The target was a bacterial DUF2480 family protein: METIHLDDFLVDGAIREKNFRQKISEIDWKQYQNKRVLIRGCSEAIVPTWAYLMITSNLAIYVSRIYFGELKSAVKIFTNNSI

The starting binder was an antibody Fv: VH: EVQLVESGGGLVQPGGSLRLSCAASGFTLFRYYMNWVRQAPGKGLEWVGEIYSFDGITTTHYAESVKGRFTISRDDSKNSLYLQMNSLKTEDTAVYYCARLSDNTAREGDGLYAFDPWGQGTTVTVSS VL: DIVMTQTPLSLSVTPGQPASISCKSSQSLLGNDENYPLNWVLQKPGQSPQRLIYEASNRASGVPDRFSGSGSGTDFTLKISRVEAEDVGVYYCMQVLNINTFGQGTKLEIK

Predicted structure:
Amino acid sequence: METIHLDDFLVDGAIREKNFRQKISEIDWKQYQNKRVLIRGCSEAIVPTWAYLMITSNLAIYVSRIYFGELKSAVKIFTNNSI
Amino acid sequence: EVQLVESGGGLVQPGGSLRLSCAASGFTLFRYYMNWVRQAPGKGLEWVGEIYSFDGITTTHYAESVKGRFTISRDDSKNSLYLQMNSLKTEDTAVYYCARLSDNTAREGDGLYAFDPWGQGTTVTVSS
Amino acid sequence: DIVMTQTPLSLSVTPGQPASISCKSSQSLLGNDENYPLNWVLQKPGQSPQRLIYEASNRASGVPDRFSGSGSGTDFTLKISRVEAEDVGVYYCMQVLNINTFGQGTKLEIK
Repeated sequence: METIHLDDFLVDGAIREKNFRQKISEIDWKQYQNKRVLIRGCSEAIVPTWAYLMITSNLAIYVSRIYFGELKSAVKIFTNNSI
Repeated sequence: EVQLVESGGGLVQPGGSLRLSCAASGFTLFRYYMNWVRQAPGKGLEWVGEIYSFDGITTTHYAESVKGRFTISRDDSKNSLYLQMNSLKTEDTAVYYCARLSDNTAREGDGLYAFDPWGQGTTVTVSS
Repeated sequence: DIVMTQTPLSLSVTPGQPASISCKSSQSLLGNDENYPLNWVLQKPGQSPQRLIYEASNRASGVPDRFSGSGSGTDFTLKISRVEAEDVGVYYCMQVLNINTFGQGTKLEIK
């Protein structure tokens, strides 16, 4: 299972739209083809809801499943029924 | 390169106190579950406790054998982990390691739920 | 707490021969994310522990392909297809599902 941790998108301790969009555009989302992915929020920063939605929408085309939450406590939020 | 370096070990009398430090380099410490693990002479590995943060809330858990005596903390500005040990007993004599619980965000496969890296360890001796 | 039980506790192997170590948990290790957070760790003589296997069956980076992990539920196995002299040490299984607990360790020696 792969992990996307939103702390990796911080700029000066915050999720900033311009920087986030740039980082999202640089990801090769095809690497997640048929994989299970955990979306993990920030440790100390607030993650805006649109950031989670952008990641989820890019993943949903490729992945088999998406989970959200803490590393040891996750909730399944998406299953790809096309496979 | 990611590294953990423990320090602060030494000789302490029973009932005494000692504070261990673990300096992290090459990664941001608060992003991860951080752990203390100990190994008594000639014995196996024993988990001591963990610290992590999510949504601005910091949580700690401890092994029953140390609960109420040991406290894990961290200083994000120094990128360092700490273990405060109070009311020390002879059975607390061990090499103490800090370890990071990795997640699988690196393309190299850092290992989900794996302890990596480990520090080199620091020795605590509790003796009269 | 989840108890991890390793067998055997000691293993003496002729170089080039296979080795197998069993790890059993007191309850299923299946996580809510449908993973088994079960690790194998090697501690070579005089060294800090190092990771070998994560998520029950995935080799960590830099681990030779002669090491393999398998299992599900409560039963897990580490196999070494051909033991080499550098494989000497103590092997631990470790669960990360609920807090963290280690097996007792299995000492591997060359015969």

Binder residues carry the prefix H: (heavy chain) or L: (light chain) and are numbered sequentially along each chain; target residues have no prefix. All structures and effects on binding were computed, not measured.

The site combined strands and loops. CDR-H3 lay along Met1, Thr3 and His5 and reached Arg40 and Leu71, while CDR-H1 extended to the helical Asp7 and Asp8. CDR-H2 followed the Gly41–Ser43 loop, and CDR-L1 faced strands bearing Arg36, Arg65, Tyr67 and Lys76. Each mutant was built on and compared with the running best, initially the starting Fv.

Per the model, L:Glu34Arg/L:Ile99Leu probably impaired recognition of the target. In CDR-L1, L:Glu34 had formed salt bridges with Arg65 and Lys76 and a hydrogen bond to Tyr67, whereas L:Ile99 in CDR-L3 had only grazed Lys72. Charge repulsion was a plausible cause, but the mutant could not be placed reliably and neither mutation was tested alone.

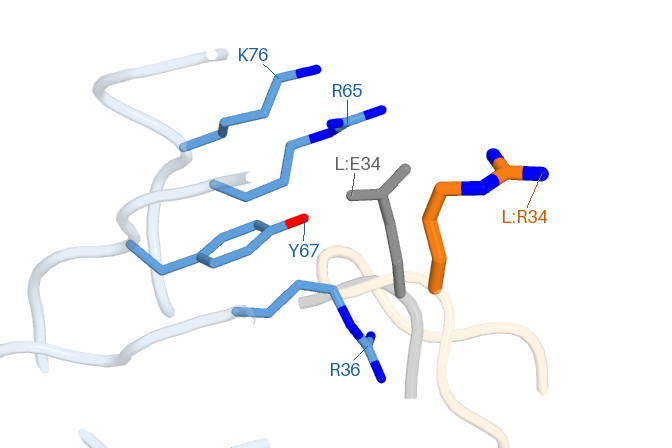
L:Glu34Arg near Arg65, Tyr67 and Lys76, with the old side chain gray, the new one orange and target residues blue. Here and below, any dashes link polar atoms that lie close in one sampled model; only those that persist from model to model count as bonds in the text.

With H:Leu112Tyr introduced, predicted binding stayed about the same. Both side chains at this CDR-H3 position rested against Met1 and Leu71, so the aromatic ring found no new partner. Leucine was retained.

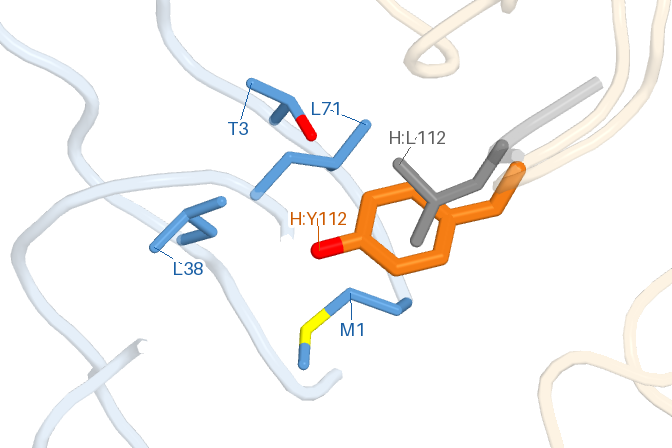
H:Leu112Tyr beside Met1, Thr3, Leu38 and Leu71.

For H:Phe54Val/H:Asp103Phe, the prediction was essentially no change. In CDR-H2, the smaller valine kept contact with Glu70 but not Gly41 or Gly69. In CDR-H3, phenylalanine exchanged the Arg40 salt bridge, His5 hydrogen bond and Thr3 contact for packing against Arg40 and Leu71. Gains may have offset losses, and the pair was not kept.

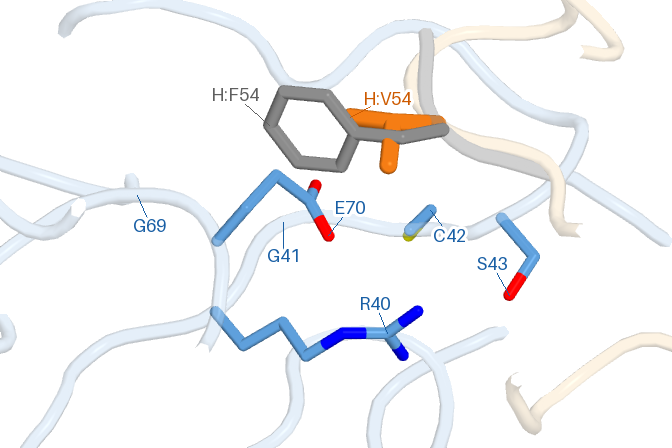
H:Phe54Val beside Gly41, Gly69 and Glu70.

With H:Leu112Arg, the modelled complex was about as stable as before. Arginine still lay against Met1 and Leu71, presumably through its aliphatic stem, suggesting that this position accepted varied large side chains. Leucine again stayed.

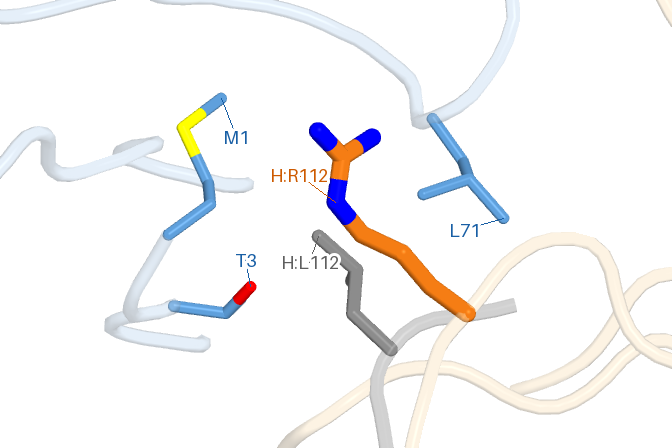
H:Leu112Arg beside Met1, Thr3 and Leu71.

H:Gly56Asp was computed to be neutral for binding and was set aside. This CDR-H2 residue kept its main-chain hydrogen bond with Ser43 and added contact with Glu44, while H:Asp103 lost its contacts with Thr3 and His5.

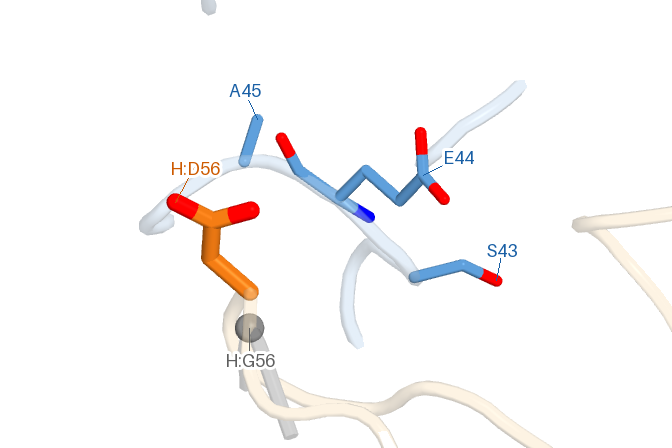
H:Gly56Asp beside Ser43, Glu44 and Ala45.

Under H:Gly56Ala/H:Thr105Gln, predicted affinity held steady. Alanine likewise preserved the Ser43 bond and touched Glu44, so that bond evidently did not require glycine. In CDR-H3, the longer glutamine met His5 instead of Thr3. Neither mutation was carried forward.

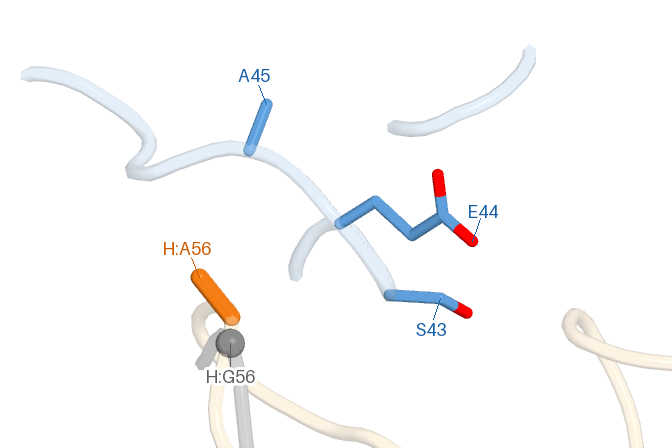
H:Gly56Ala beside Ser43, Glu44 and Ala45.

According to the model, H:Asn104Glu/H:Thr105His probably left recognition intact. H:Asn104 had hydrogen-bonded to the backbones of Met1 and Thr3, but glutamate found no lasting partner. Histidine gave up threonine's contact with Thr3 and only brushed Met1. New packing of H:Tyr52 on Glu70 and H:Asp103 on Leu71 may have compensated. The running best was unchanged.

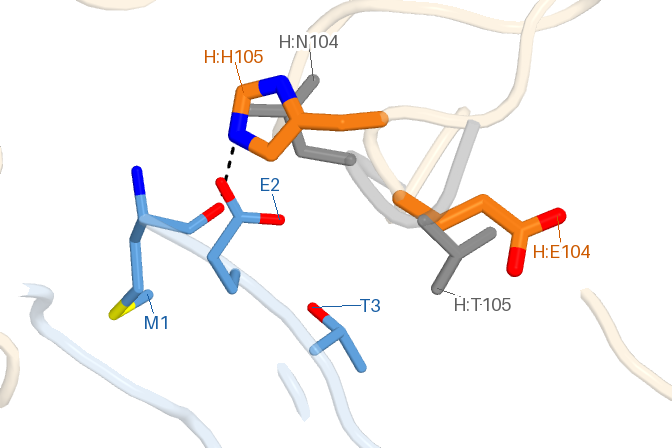
H:Asn104Glu/H:Thr105His near Met1, Glu2 and Thr3, with the old binder superimposed on the new pose.

When L:Asn32Asp/L:Asp33Leu was introduced, predicted binding improved greatly, and this mutant became the running best. L:Asn32 had scarcely reached Tyr67 and Ala74, whereas aspartate packed against Ala74 and hydrogen-bonded to its backbone. L:Leu33 kept the Met1 and Tyr67 contacts and the backbone hydrogen bond to Arg36, and added Leu38 packing and a backbone bond to Tyr67. Leucine plausibly suited this largely nonpolar patch better than a carboxylate, which is costly to strip of water, although this comparison did not separate the mutations. Nearby, L:Asn98 gained a backbone hydrogen bond to Lys72 and L:Glu34 lost its Arg65 salt bridge.

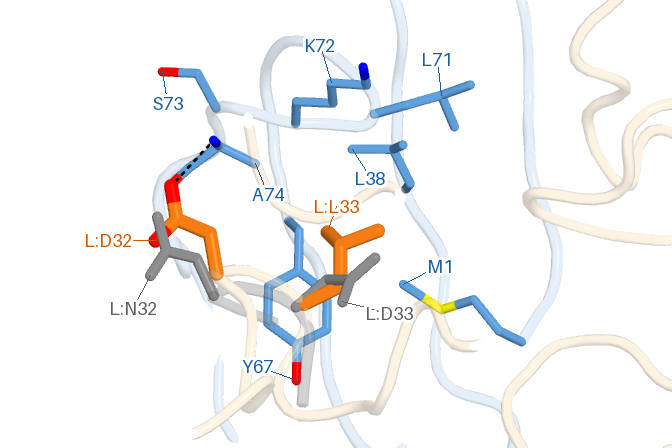
L:Asn32Asp/L:Asp33Leu beside Met1, Leu38, Tyr67 and Ala74.

For H:Tyr33Ala, the prediction was worse binding. The CDR-H1 tyrosine had leaned on Leu71 and Lys72, and alanine held neither; the L:Asn98 bond to Lys72 also disappeared. The ring probably supplied useful cover for this target loop, and it was retained.

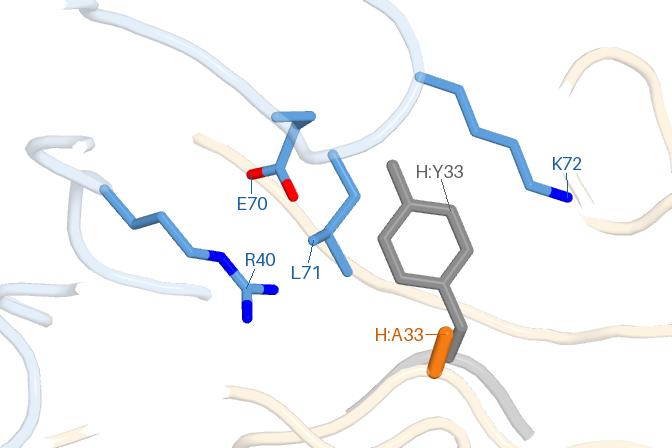
H:Tyr33Ala near Arg40, Leu71 and Lys72.

Once the binder acquired H:Gly109Lys, the modelled complex was more stable, and the mutation joined the running best. Neither residue at this CDR-H3 position touched the target consistently in this comparison, although H:Asp103 and H:Asn104 gained hydrogen bonds to Thr3. Direct contacts did not explain the gain, which may have reflected loop conformation or longer-range attraction.

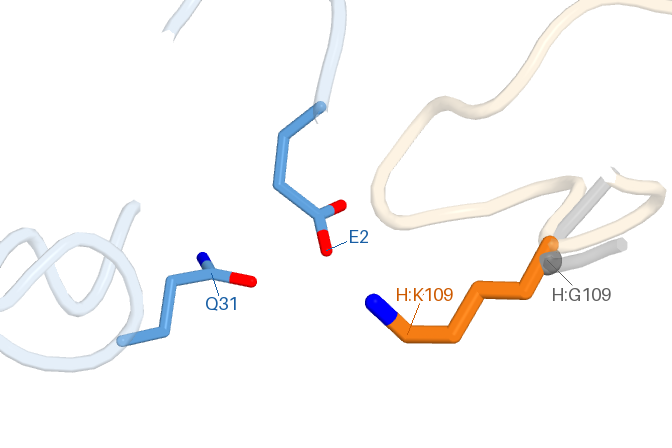
H:Gly109Lys with Glu2 and Gln31.

H:Arg107Ile was neutral for computed binding and was not adopted. The CDR-H3 arginine had made only glancing contact with Asp8, and isoleucine made no persistent contact, so there was apparently little to lose in this background.

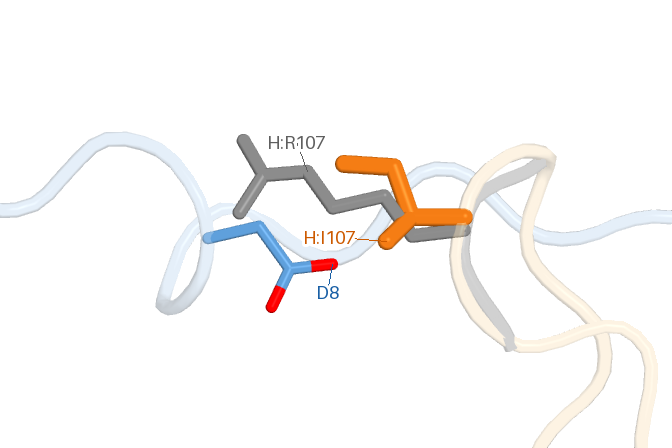
H:Arg107Ile near Asp8.

Under H:Ser102Thr/L:Asn100Ser, predicted affinity rose, and both mutations entered the running best. In CDR-H3, threonine skimmed Leu71 as serine had, while in CDR-L3 the shorter serine lost asparagine's hydrogen bond to Lys72. These contacts did not account for the improvement. H:Arg107 did gain a salt bridge with Asp8, suggesting an indirect effect that could not be assigned to either mutation.

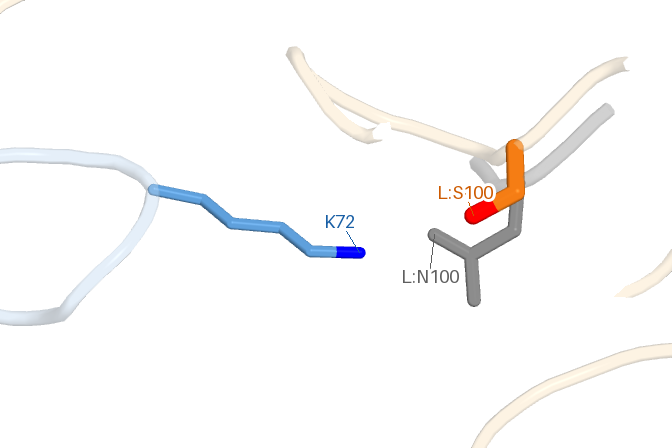
L:Asn100Ser near Lys72.

Per the model, H:Asp103Glu/L:Leu33Asp probably impaired recognition severely, and it was rejected. Glutamate kept the Arg40 salt bridge and hydrogen-bonded to Thr3 and His5, but neighbouring H:Asn104 lost its bond to Met1 and H:Thr105 its contact with Thr3. In the light chain, aspartate forfeited Leu38 and returned a charge to the nonpolar patch.

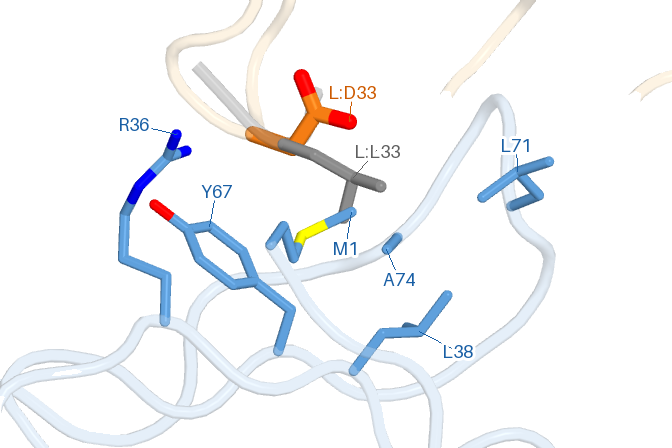
L:Leu33Asp beside Met1, Arg36, Leu38 and Tyr67.

With H:Asp103Glu introduced alone, predicted binding weakened, so aspartate stayed. The Arg40 salt bridge survived, but the longer side chain left Thr3 and lay against Arg40 and Leu71, suggesting that charge alone was insufficient. The loss was smaller than in the preceding double mutant, which implied that L:Leu33 made a contribution of its own.

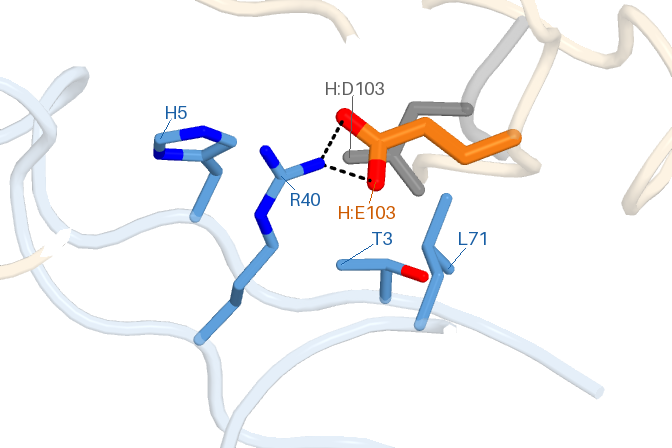
H:Asp103Glu among Thr3, His5, Arg40 and Leu71.

For H:Arg31Tyr/H:Tyr113Val, the expected result was worse binding, and the pair was dropped. In CDR-H1, tyrosine preserved packing against His5 and Asp7 but could not replace the salt bridge to Asp8. In CDR-H3, valine still touched Leu71 but lacked the hydroxyl to bond with its backbone. Either polar loss could have been responsible.

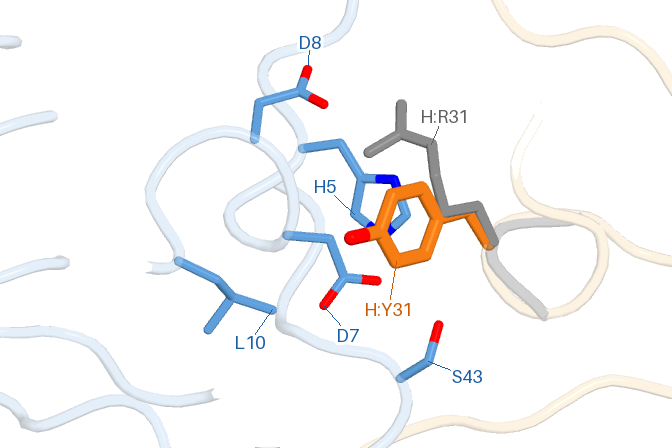
H:Arg31Tyr beside His5, Asp7 and Asp8.

With H:Asp103Asn/L:Asn35Phe, the modelled complex was far less stable, and the running best stood. The neutral amide reduced the Arg40 salt bridge to a hydrogen bond and held Thr3 only through a backbone bond. In CDR-L1, phenylalanine pressed against Met1 and Arg36, which asparagine had only lightly touched. Lost charge or added bulk may have mattered, although the earlier mutant containing H:Asp103Phe had shed the same salt bridge without a net penalty.

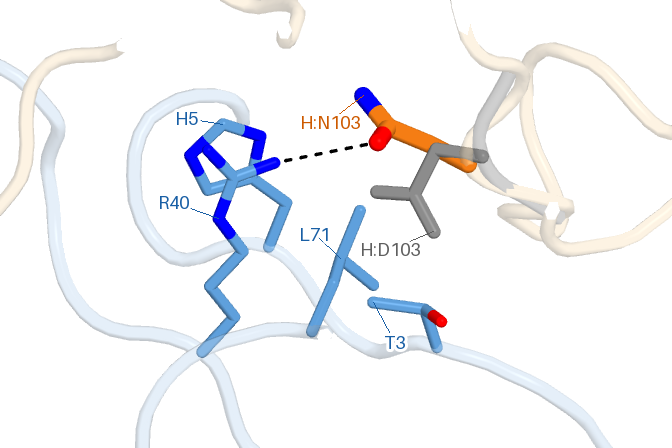
H:Asp103Asn among Thr3, His5, Arg40 and Leu71.

H:Arg31Tyr/H:Arg107Tyr was computed to be destabilizing and was not kept. Both arginines had formed salt bridges with Asp8. H:Tyr31 instead contacted Asp7 and Leu10, and H:Tyr107 rested on Asp8. Both mutants containing H:Arg31Tyr thus fared worse, consistent with a preference for positive charge near Asp8, though that mutation was never isolated.

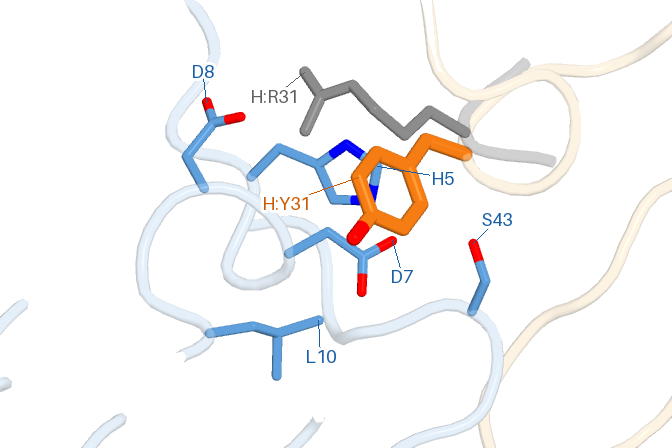
H:Arg31Tyr beside Asp7, Asp8 and Leu10.

Under H:Ser53Thr, predicted affinity was essentially unchanged. Both residues at this CDR-H2 position lay against Ser43, and the added methyl group reached no new partner. Serine was retained.

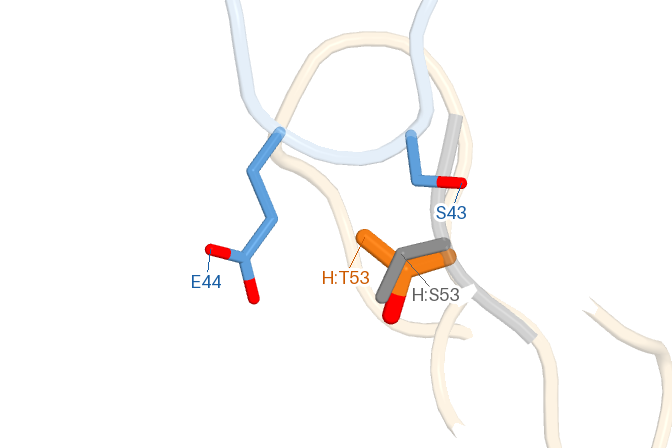
H:Ser53Thr beside Ser43 and Glu44.

The best design overall carried H:Ser102Thr/H:Gly109Lys/L:Asn32Asp/L:Asp33Leu/L:Asn100Ser and was predicted to bind far better than the starting Fv. In its confidently modelled interface, H:Lys109 formed a salt bridge with Glu2, offering a possible reason for that mutation's benefit, and L:Glu34 again paired with Arg65.

Its sequence was: VH: EVQLVESGGGLVQPGGSLRLSCAASGFTLFRYYMNWVRQAPGKGLEWVGEIYSFDGITTTHYAESVKGRFTISRDDSKNSLYLQMNSLKTEDTAVYYCARLTDNTAREKDGLYAFDPWGQGTTVTVSS VL: DIVMTQTPLSLSVTPGQPASISCKSSQSLLGDLENYPLNWVLQKPGQSPQRLIYEASNRASGVPDRFSGSGSGTDFTLKISRVEAEDVGVYYCMQVLNISTFGQGTKLEIK

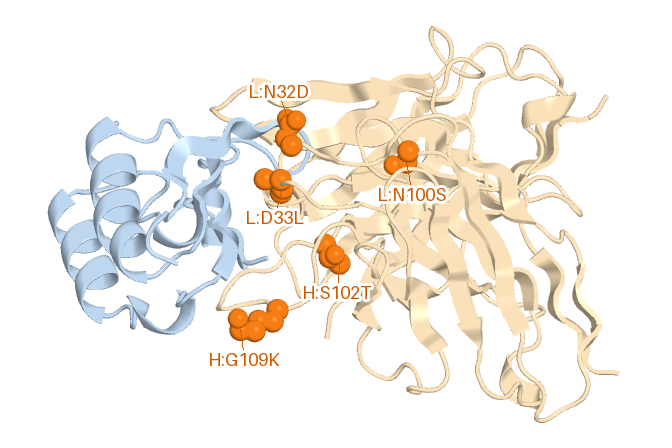
The final complex, with the target pale blue, the binder pale orange and side chains that differ from the start as orange spheres.

Overall, the predictions favored a hydrophobic side chain, L:Leu33, against Met1, Leu38 and Tyr67, accompanied by L:Asp32 at Ala74, and an aromatic ring, H:Tyr33, over Leu71 and Lys72. Around these, the preferred design matched the target's charges: the short H:Asp103 between Thr3 and Arg40, L:Glu34 at Arg65 and Lys76, H:Arg31 and H:Arg107 at Asp8, and H:Lys109 near Glu2. It also kept hydrogen bonds from CDR-H2 to the backbones of Cys42 and Ser43, and from H:Tyr113 to that of Leu71.

The predictions disfavored aspartate in place of L:Leu33, truncation of H:Tyr33 and lengthening of H:Asp103 to glutamate. On the weaker evidence of paired mutations, they also argued against reversing the charge of L:Glu34, removing the arginines near Asp8, or combining H:Asp103Asn with L:Asn35Phe. The substitutions tried at H:Ser53, H:Gly56 and H:Leu112 were tolerated but brought no predicted gain.